Changing a nanobody against a HicB family protein

The target is a HicB family protein from Synergistota: MEKEYVYPAVLAFGYDEGRLWAANFVGLSGCWVEGEDREDVIKRAPEVLKEYLKCCIEAEWPIPGPPKADDLEAADVGEVIIVKCRI

The starting binder is a nanobody, numbered sequentially along its chain: QVQLQESGGGLVQAGGSLRLSCAASGNIYSIHMVGWYRQAPGKEREFVAAIFGRDVTMYADSVKGRFTISRDNAKNTVYLQMNSLKPEDTAVYYCASLSDGYWGQGTQVTVSS

Every structure and outcome here is a computed prediction, and none has been measured experimentally.

1. Problem: Is F52H, in CDR2, a gain or a loss for binding? Solution: A large predicted loss. The binder's Phe52 rests against target Gly30, Tyr52 and Cys55, whereas the histidine mutant cannot be placed reliably. A smaller, more polar ring probably suits this largely nonpolar patch poorly.

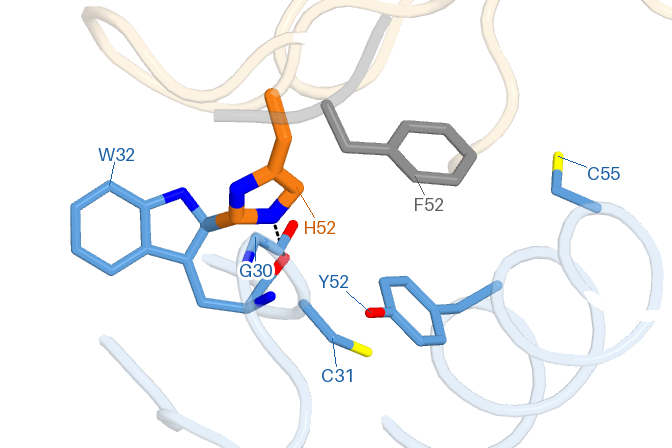
F52H beside target Gly30, Tyr52 and Cys55, with the old side chain gray, the new one orange and target residues blue. The close-ups each come from a single predicted structure, whose polar contacts are dashed; the text counts only contacts that most of the models share.

2. Problem: Say whether V56I with M58V, both in CDR2, raises binding. Solution: It doesn't; predicted binding falls sharply. In the parent sequence, Val56 meets target Ser29 and Trp61, while Met58 spans target Tyr52, Cys55, Cys56, Ala59 and Trp61. The mutant has no dependable docking. Valine may lack methionine's reach, but the two changes cannot be judged separately.

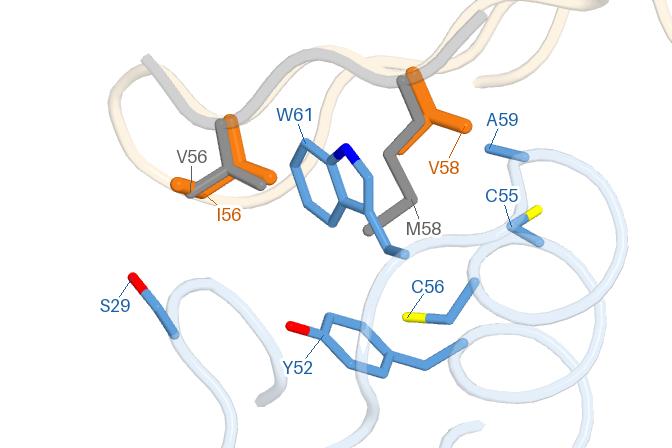
V56I and M58V near target Ser29, Tyr52, Cys55 and Trp61.

3. Problem: Is this binder improved by H32D, in CDR1? Solution: It appears not; predicted binding is far worse. The binder's His32 lies against target Trp32 and hydrogen-bonds to its backbone. Aspartate gives this up and brings a negative charge near target Glu34, which probably repels it. Binder Val56 picks up target Gly30, but CDR3 loses its hydrogen bond and salt bridge to target Arg44.

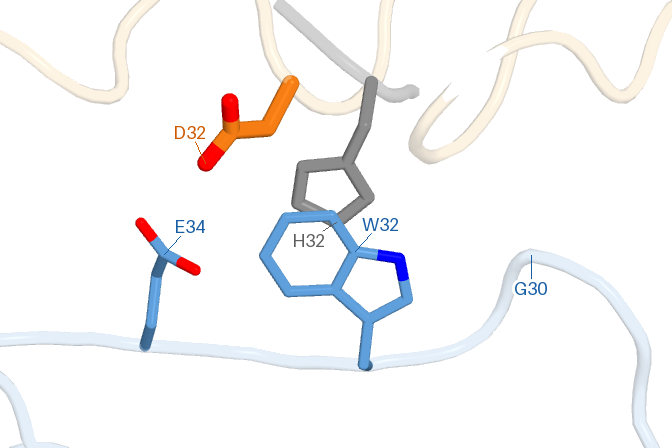
H32D near target Trp32 and Glu34.

4. Problem: State how S99N, in CDR3, alters the interaction. Solution: The predicted interaction is enhanced. Serine bonds through its backbone to target Arg44. Asparagine keeps that bond and adds one to the backbone of target Glu34, so its longer amide side chain plausibly helps tie a target strand and helix to the same loop. Binder Met33 gains target Cys31, although Asp100 loses its salt bridge to target Arg44. This mutant becomes the parent sequence.

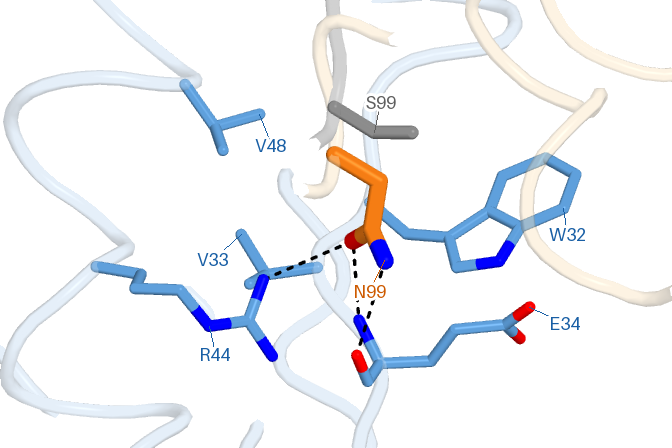
S99N near target Glu34 and Arg44.

5. Problem: Would you call M58I a gain or a loss? Solution: Seemingly a heavy loss. Met58 lies along the target helix bearing Tyr52 and Cys55 and reaches on to Trp61; with isoleucine, the binding mode is uncertain. Like valine, isoleucine branches close to the backbone, which suggests that this surface needs length and flexibility as well as hydrophobicity.

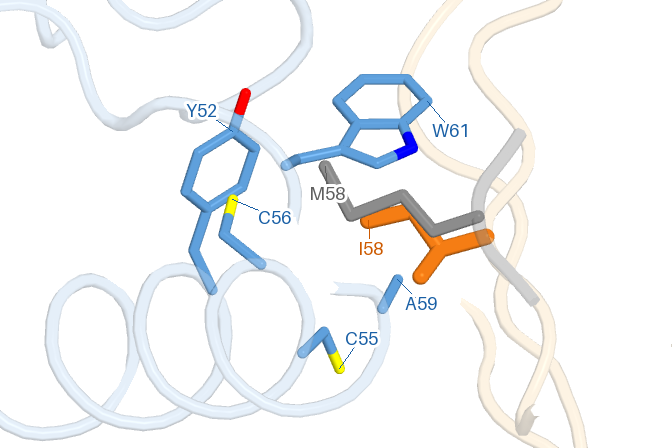
M58I near target Tyr52, Cys55, Cys56, Ala59 and Trp61.

6. Problem: Say whether H32Y raises binding. Solution: It doesn't; the prediction is far lower. His32 now hydrogen-bonds to target Trp32, including its backbone, and touches Glu34 on the same strand. Tyrosine yields no trustworthy complex, perhaps because its larger ring cannot put a polar group where histidine does.

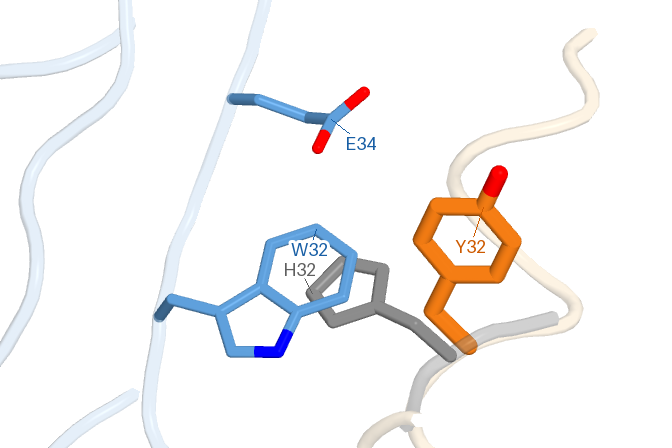
H32Y near target Trp32 and Glu34.

7. Problem: Is the binder improved by L98I, in CDR3? Solution: It appears not; predicted binding worsens greatly. Both side chains lean on target Glu51, so the differences lie elsewhere. Binder His32 loses a hydrogen bond to target Trp32 and its contact with Glu34, and binder Met33 leaves target Cys31. The shifted branch may disturb neighboring CDR1.

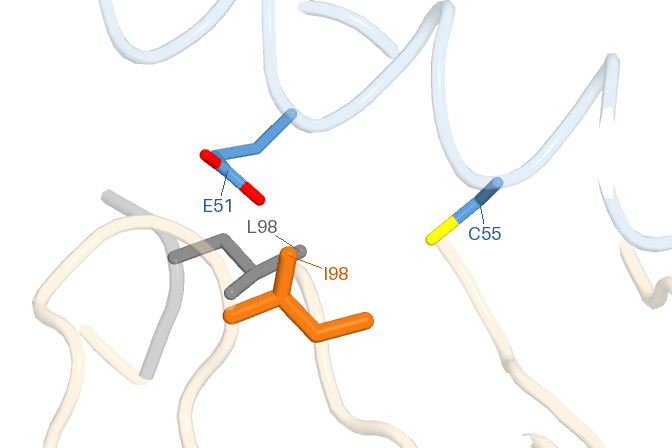
L98I near target Glu51 and Cys55.

8. Problem: State how A50L, in CDR2, alters the interaction. Solution: The predicted interaction is greatly diminished. Ala50 only grazes target Cys55, and the leucine mutant finds no convincing fit. A light contact need not mean spare room, and leucine may simply be too bulky.

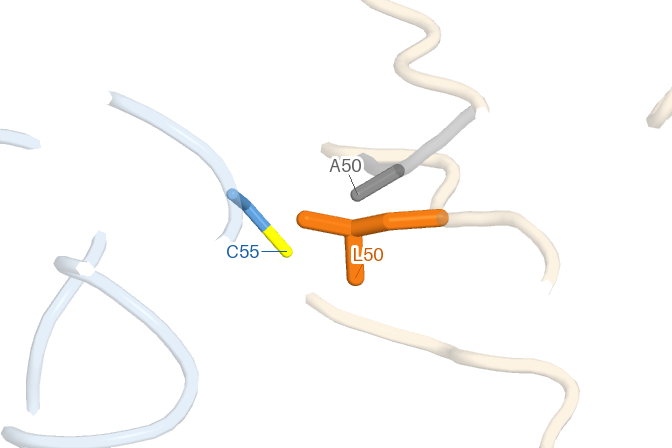
A50L near target Cys55.

9. Problem: Is Y59D in CDR2, together with N99Y in CDR3, a gain or a loss? Solution: A large loss, by prediction. Binder Tyr59 skims target Glu58 and Ala59, and Asn99 links target Glu34 and Arg44. The mutant's placement is unresolved. Aspartate could be repelled by target Glu58, or tyrosine could crowd the space the amide occupies; we cannot tell which matters.

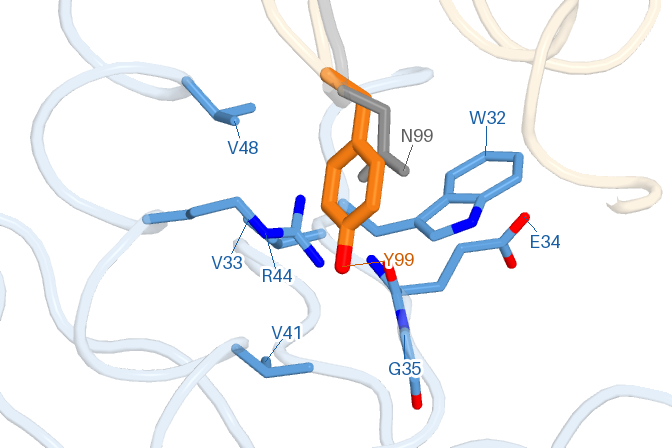
N99Y, laid onto the earlier design's pose, near target Glu34 and Arg44.

10. Problem: Say whether A50K raises binding. Solution: It doesn't; expected binding drops steeply. Lysine replaces a small side chain at the edge of target Cys55, and no reliable complex emerges. With nonpolar leucine and charged lysine faring alike, size is the likelier shared problem.

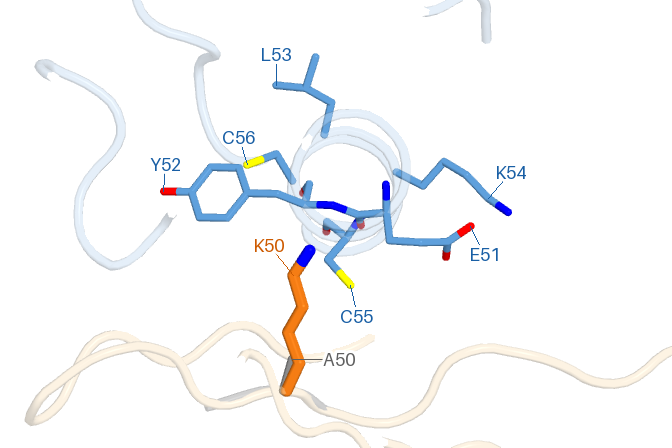
A50K, laid onto the earlier design's pose, near target Glu51, Tyr52 and Cys55.

11. Problem: Is the binder improved by D100M, in CDR3? Solution: It appears not; predicted binding worsens, though less drastically. Either residue only brushes target Arg44, but the mutant loses the Asn99 bond to the target Glu34 backbone and the Met33 contact with target Cys31. Aspartate may help position the loop even without a salt bridge.

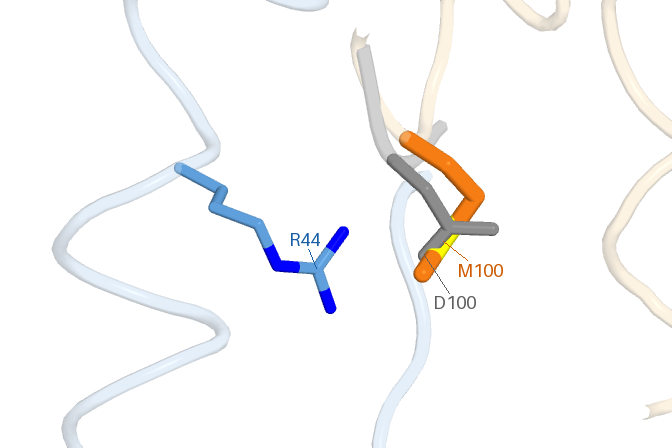
D100M near target Arg44.

12. Problem: State how H32F with M33L, both in CDR1, alters the interaction. Solution: It is much diminished in the model. His32 bonds to target Trp32, while Met33 nestles against target Cys31, Val48 and Tyr52. The mutant has no settled orientation. Phenylalanine lacks histidine's bonding nitrogens and leucine is shorter than methionine, so either could be responsible.

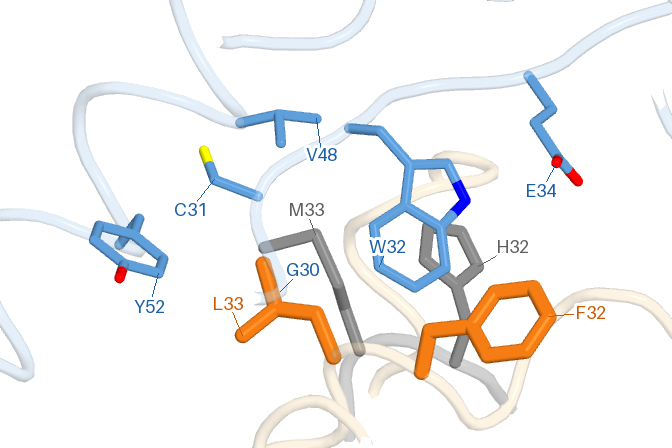
H32F and M33L near target Cys31, Trp32, Val48 and Tyr52.

13. Problem: In your view, is L98P a gain or a loss? Solution: Seemingly a severe loss. Leu98 rests on target Glu51, whereas the proline mutant cannot be docked with assurance. Proline constrains the backbone and removes its NH group. Taken with isoleucine, this suggests that leucine's particular shape supports the binding loops.

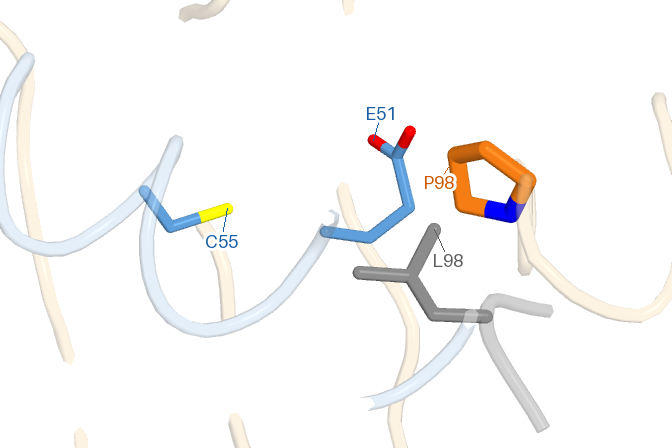
L98P, laid onto the earlier design's pose, near target Glu51 and Cys55.

14. Problem: Say whether F52V raises binding. Solution: It doesn't; predicted binding is far weaker. Valine offers no credible arrangement to replace phenylalanine's contacts with target Gly30, Tyr52 and Cys55. Histidine keeps a ring and valine keeps hydrophobicity, yet the patch seems to need both in one large side chain.

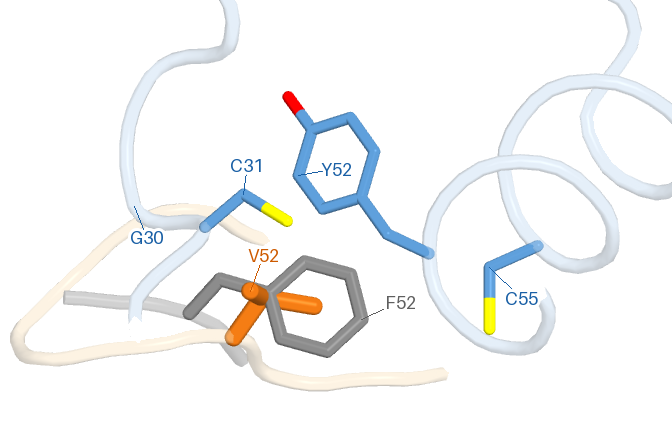
F52V near target Gly30, Tyr52 and Cys55.

15. Problem: Is the binder improved by Y59H with L98I? Solution: It appears not; the prediction is much worse. The parent sequence touches target Glu58 and Ala59 lightly through Tyr59, and target Glu51 through Leu98; the mutant's contacts are indeterminate. L98I is already very unfavorable alone, so we learn little about histidine at 59.

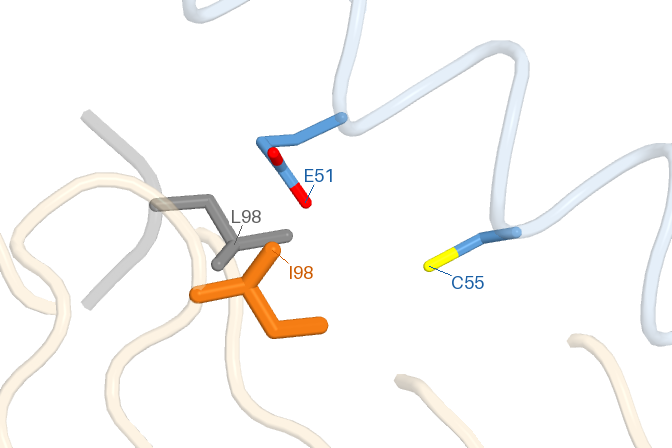
L98I near target Glu51 and Cys55.

16. Problem: State how H32F alone alters the interaction. Solution: The computed interaction is greatly diminished. Histidine's contacts with target Trp32 and Glu34 give way to an uncertain complex, so this change is harmful without M33L. Aspartate, tyrosine and phenylalanine all fare badly, pointing to a need for a compact, uncharged or positive, hydrogen-bonding ring.

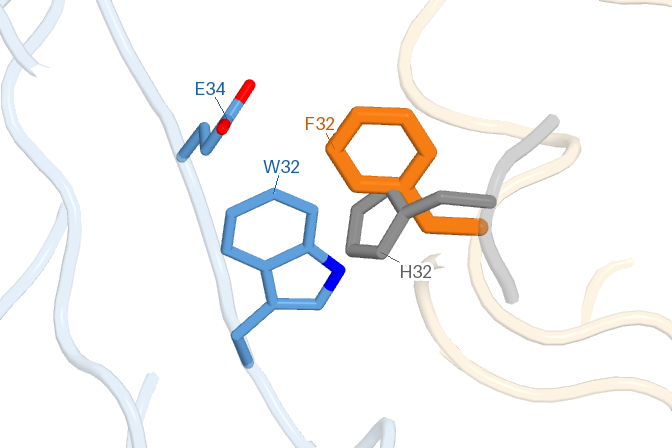
H32F near target Trp32 and Glu34.

17. Problem: Is G53Y, in CDR2, a gain or a loss? Solution: A predicted gain. Glycine hardly reaches target Gly30 and Trp32. Tyrosine covers both and Glu34, hydrogen-bonds to Glu34, and makes a backbone-to-backbone bond with Gly30, apparently filling unused space. Binder Ile28 gains target Asp16 and Met33 gains target Trp32, while His32 gives up its bonds and packing with that tryptophan. This mutant becomes the parent sequence.

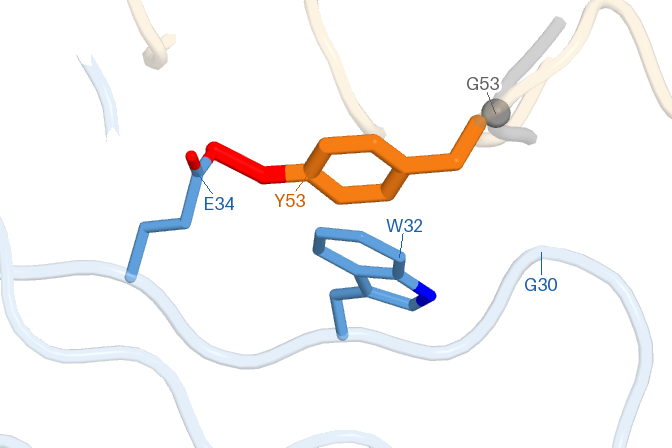
G53Y near target Gly30, Trp32 and Glu34.

18. Problem: Say whether Y53R with R54G, both in CDR2, raises binding. Solution: It does, in the prediction. Arg53 keeps tyrosine's packing and its backbone bond to target Gly30, and forms a salt bridge with target Glu34 in place of the hydrogen bond. Arg54 only skirts target Trp32, and glycine there makes no lasting contact. Binder His32 regains its packing against target Glu34, while Ile28 leaves target Asp16 and Met33 leaves target Tyr52. Charge pairing or a more pliable loop could explain the gain, as neither change is tried alone. Both are kept.

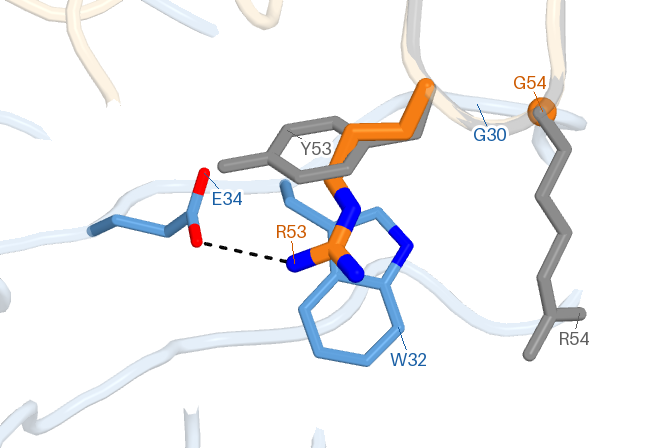
Y53R and R54G near target Gly30, Trp32 and Glu34.

The best design carries S99N, G53R and R54G, and is predicted to bind far better than the start, with a confidently modelled interface: QVQLQESGGGLVQAGGSLRLSCAASGNIYSIHMVGWYRQAPGKEREFVAAIFRGDVTMYADSVKGRFTISRDNAKNTVYLQMNSLKPEDTAVYYCASLNDGYWGQGTQVTVSS

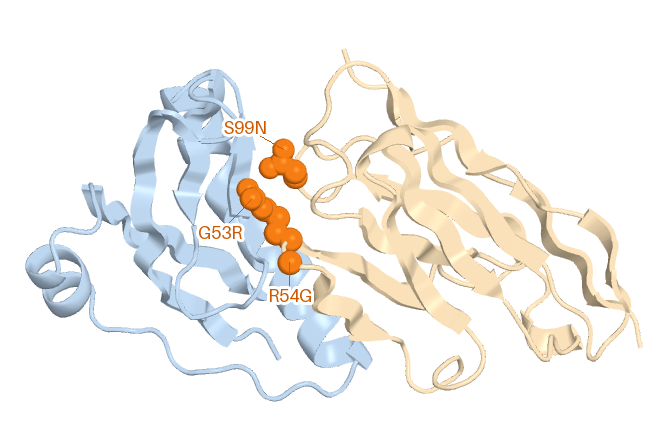
The final complex, with the target pale blue, the binder pale orange and side chains that differ from the start as orange spheres.

What, then, does this target want? On the surface around its Tyr52, Cys55 and Trp61, the predictions favor a large nonpolar ring at binder position 52 and flexible methionine at 58, with a small residue at 50. Binder Met33, Phe47 and Val56 add nonpolar contacts, and Tyr29 covers target Leu20, Glu34 and Gly35, though none of these is tested alone.

Around target Glu34, they favor hydrogen-bond donors and positive charge: histidine at binder position 32, a long side chain at 53 (best as arginine, with glycine at 54), and asparagine at 99, which also holds target Arg44. Leu98 and Asp100 seem worth keeping for their support of neighboring contacts. The predictions argue against an acid or a larger ring at 32, bulk at 50, smaller side chains at 52, early branching at 58, and isoleucine or proline at 98.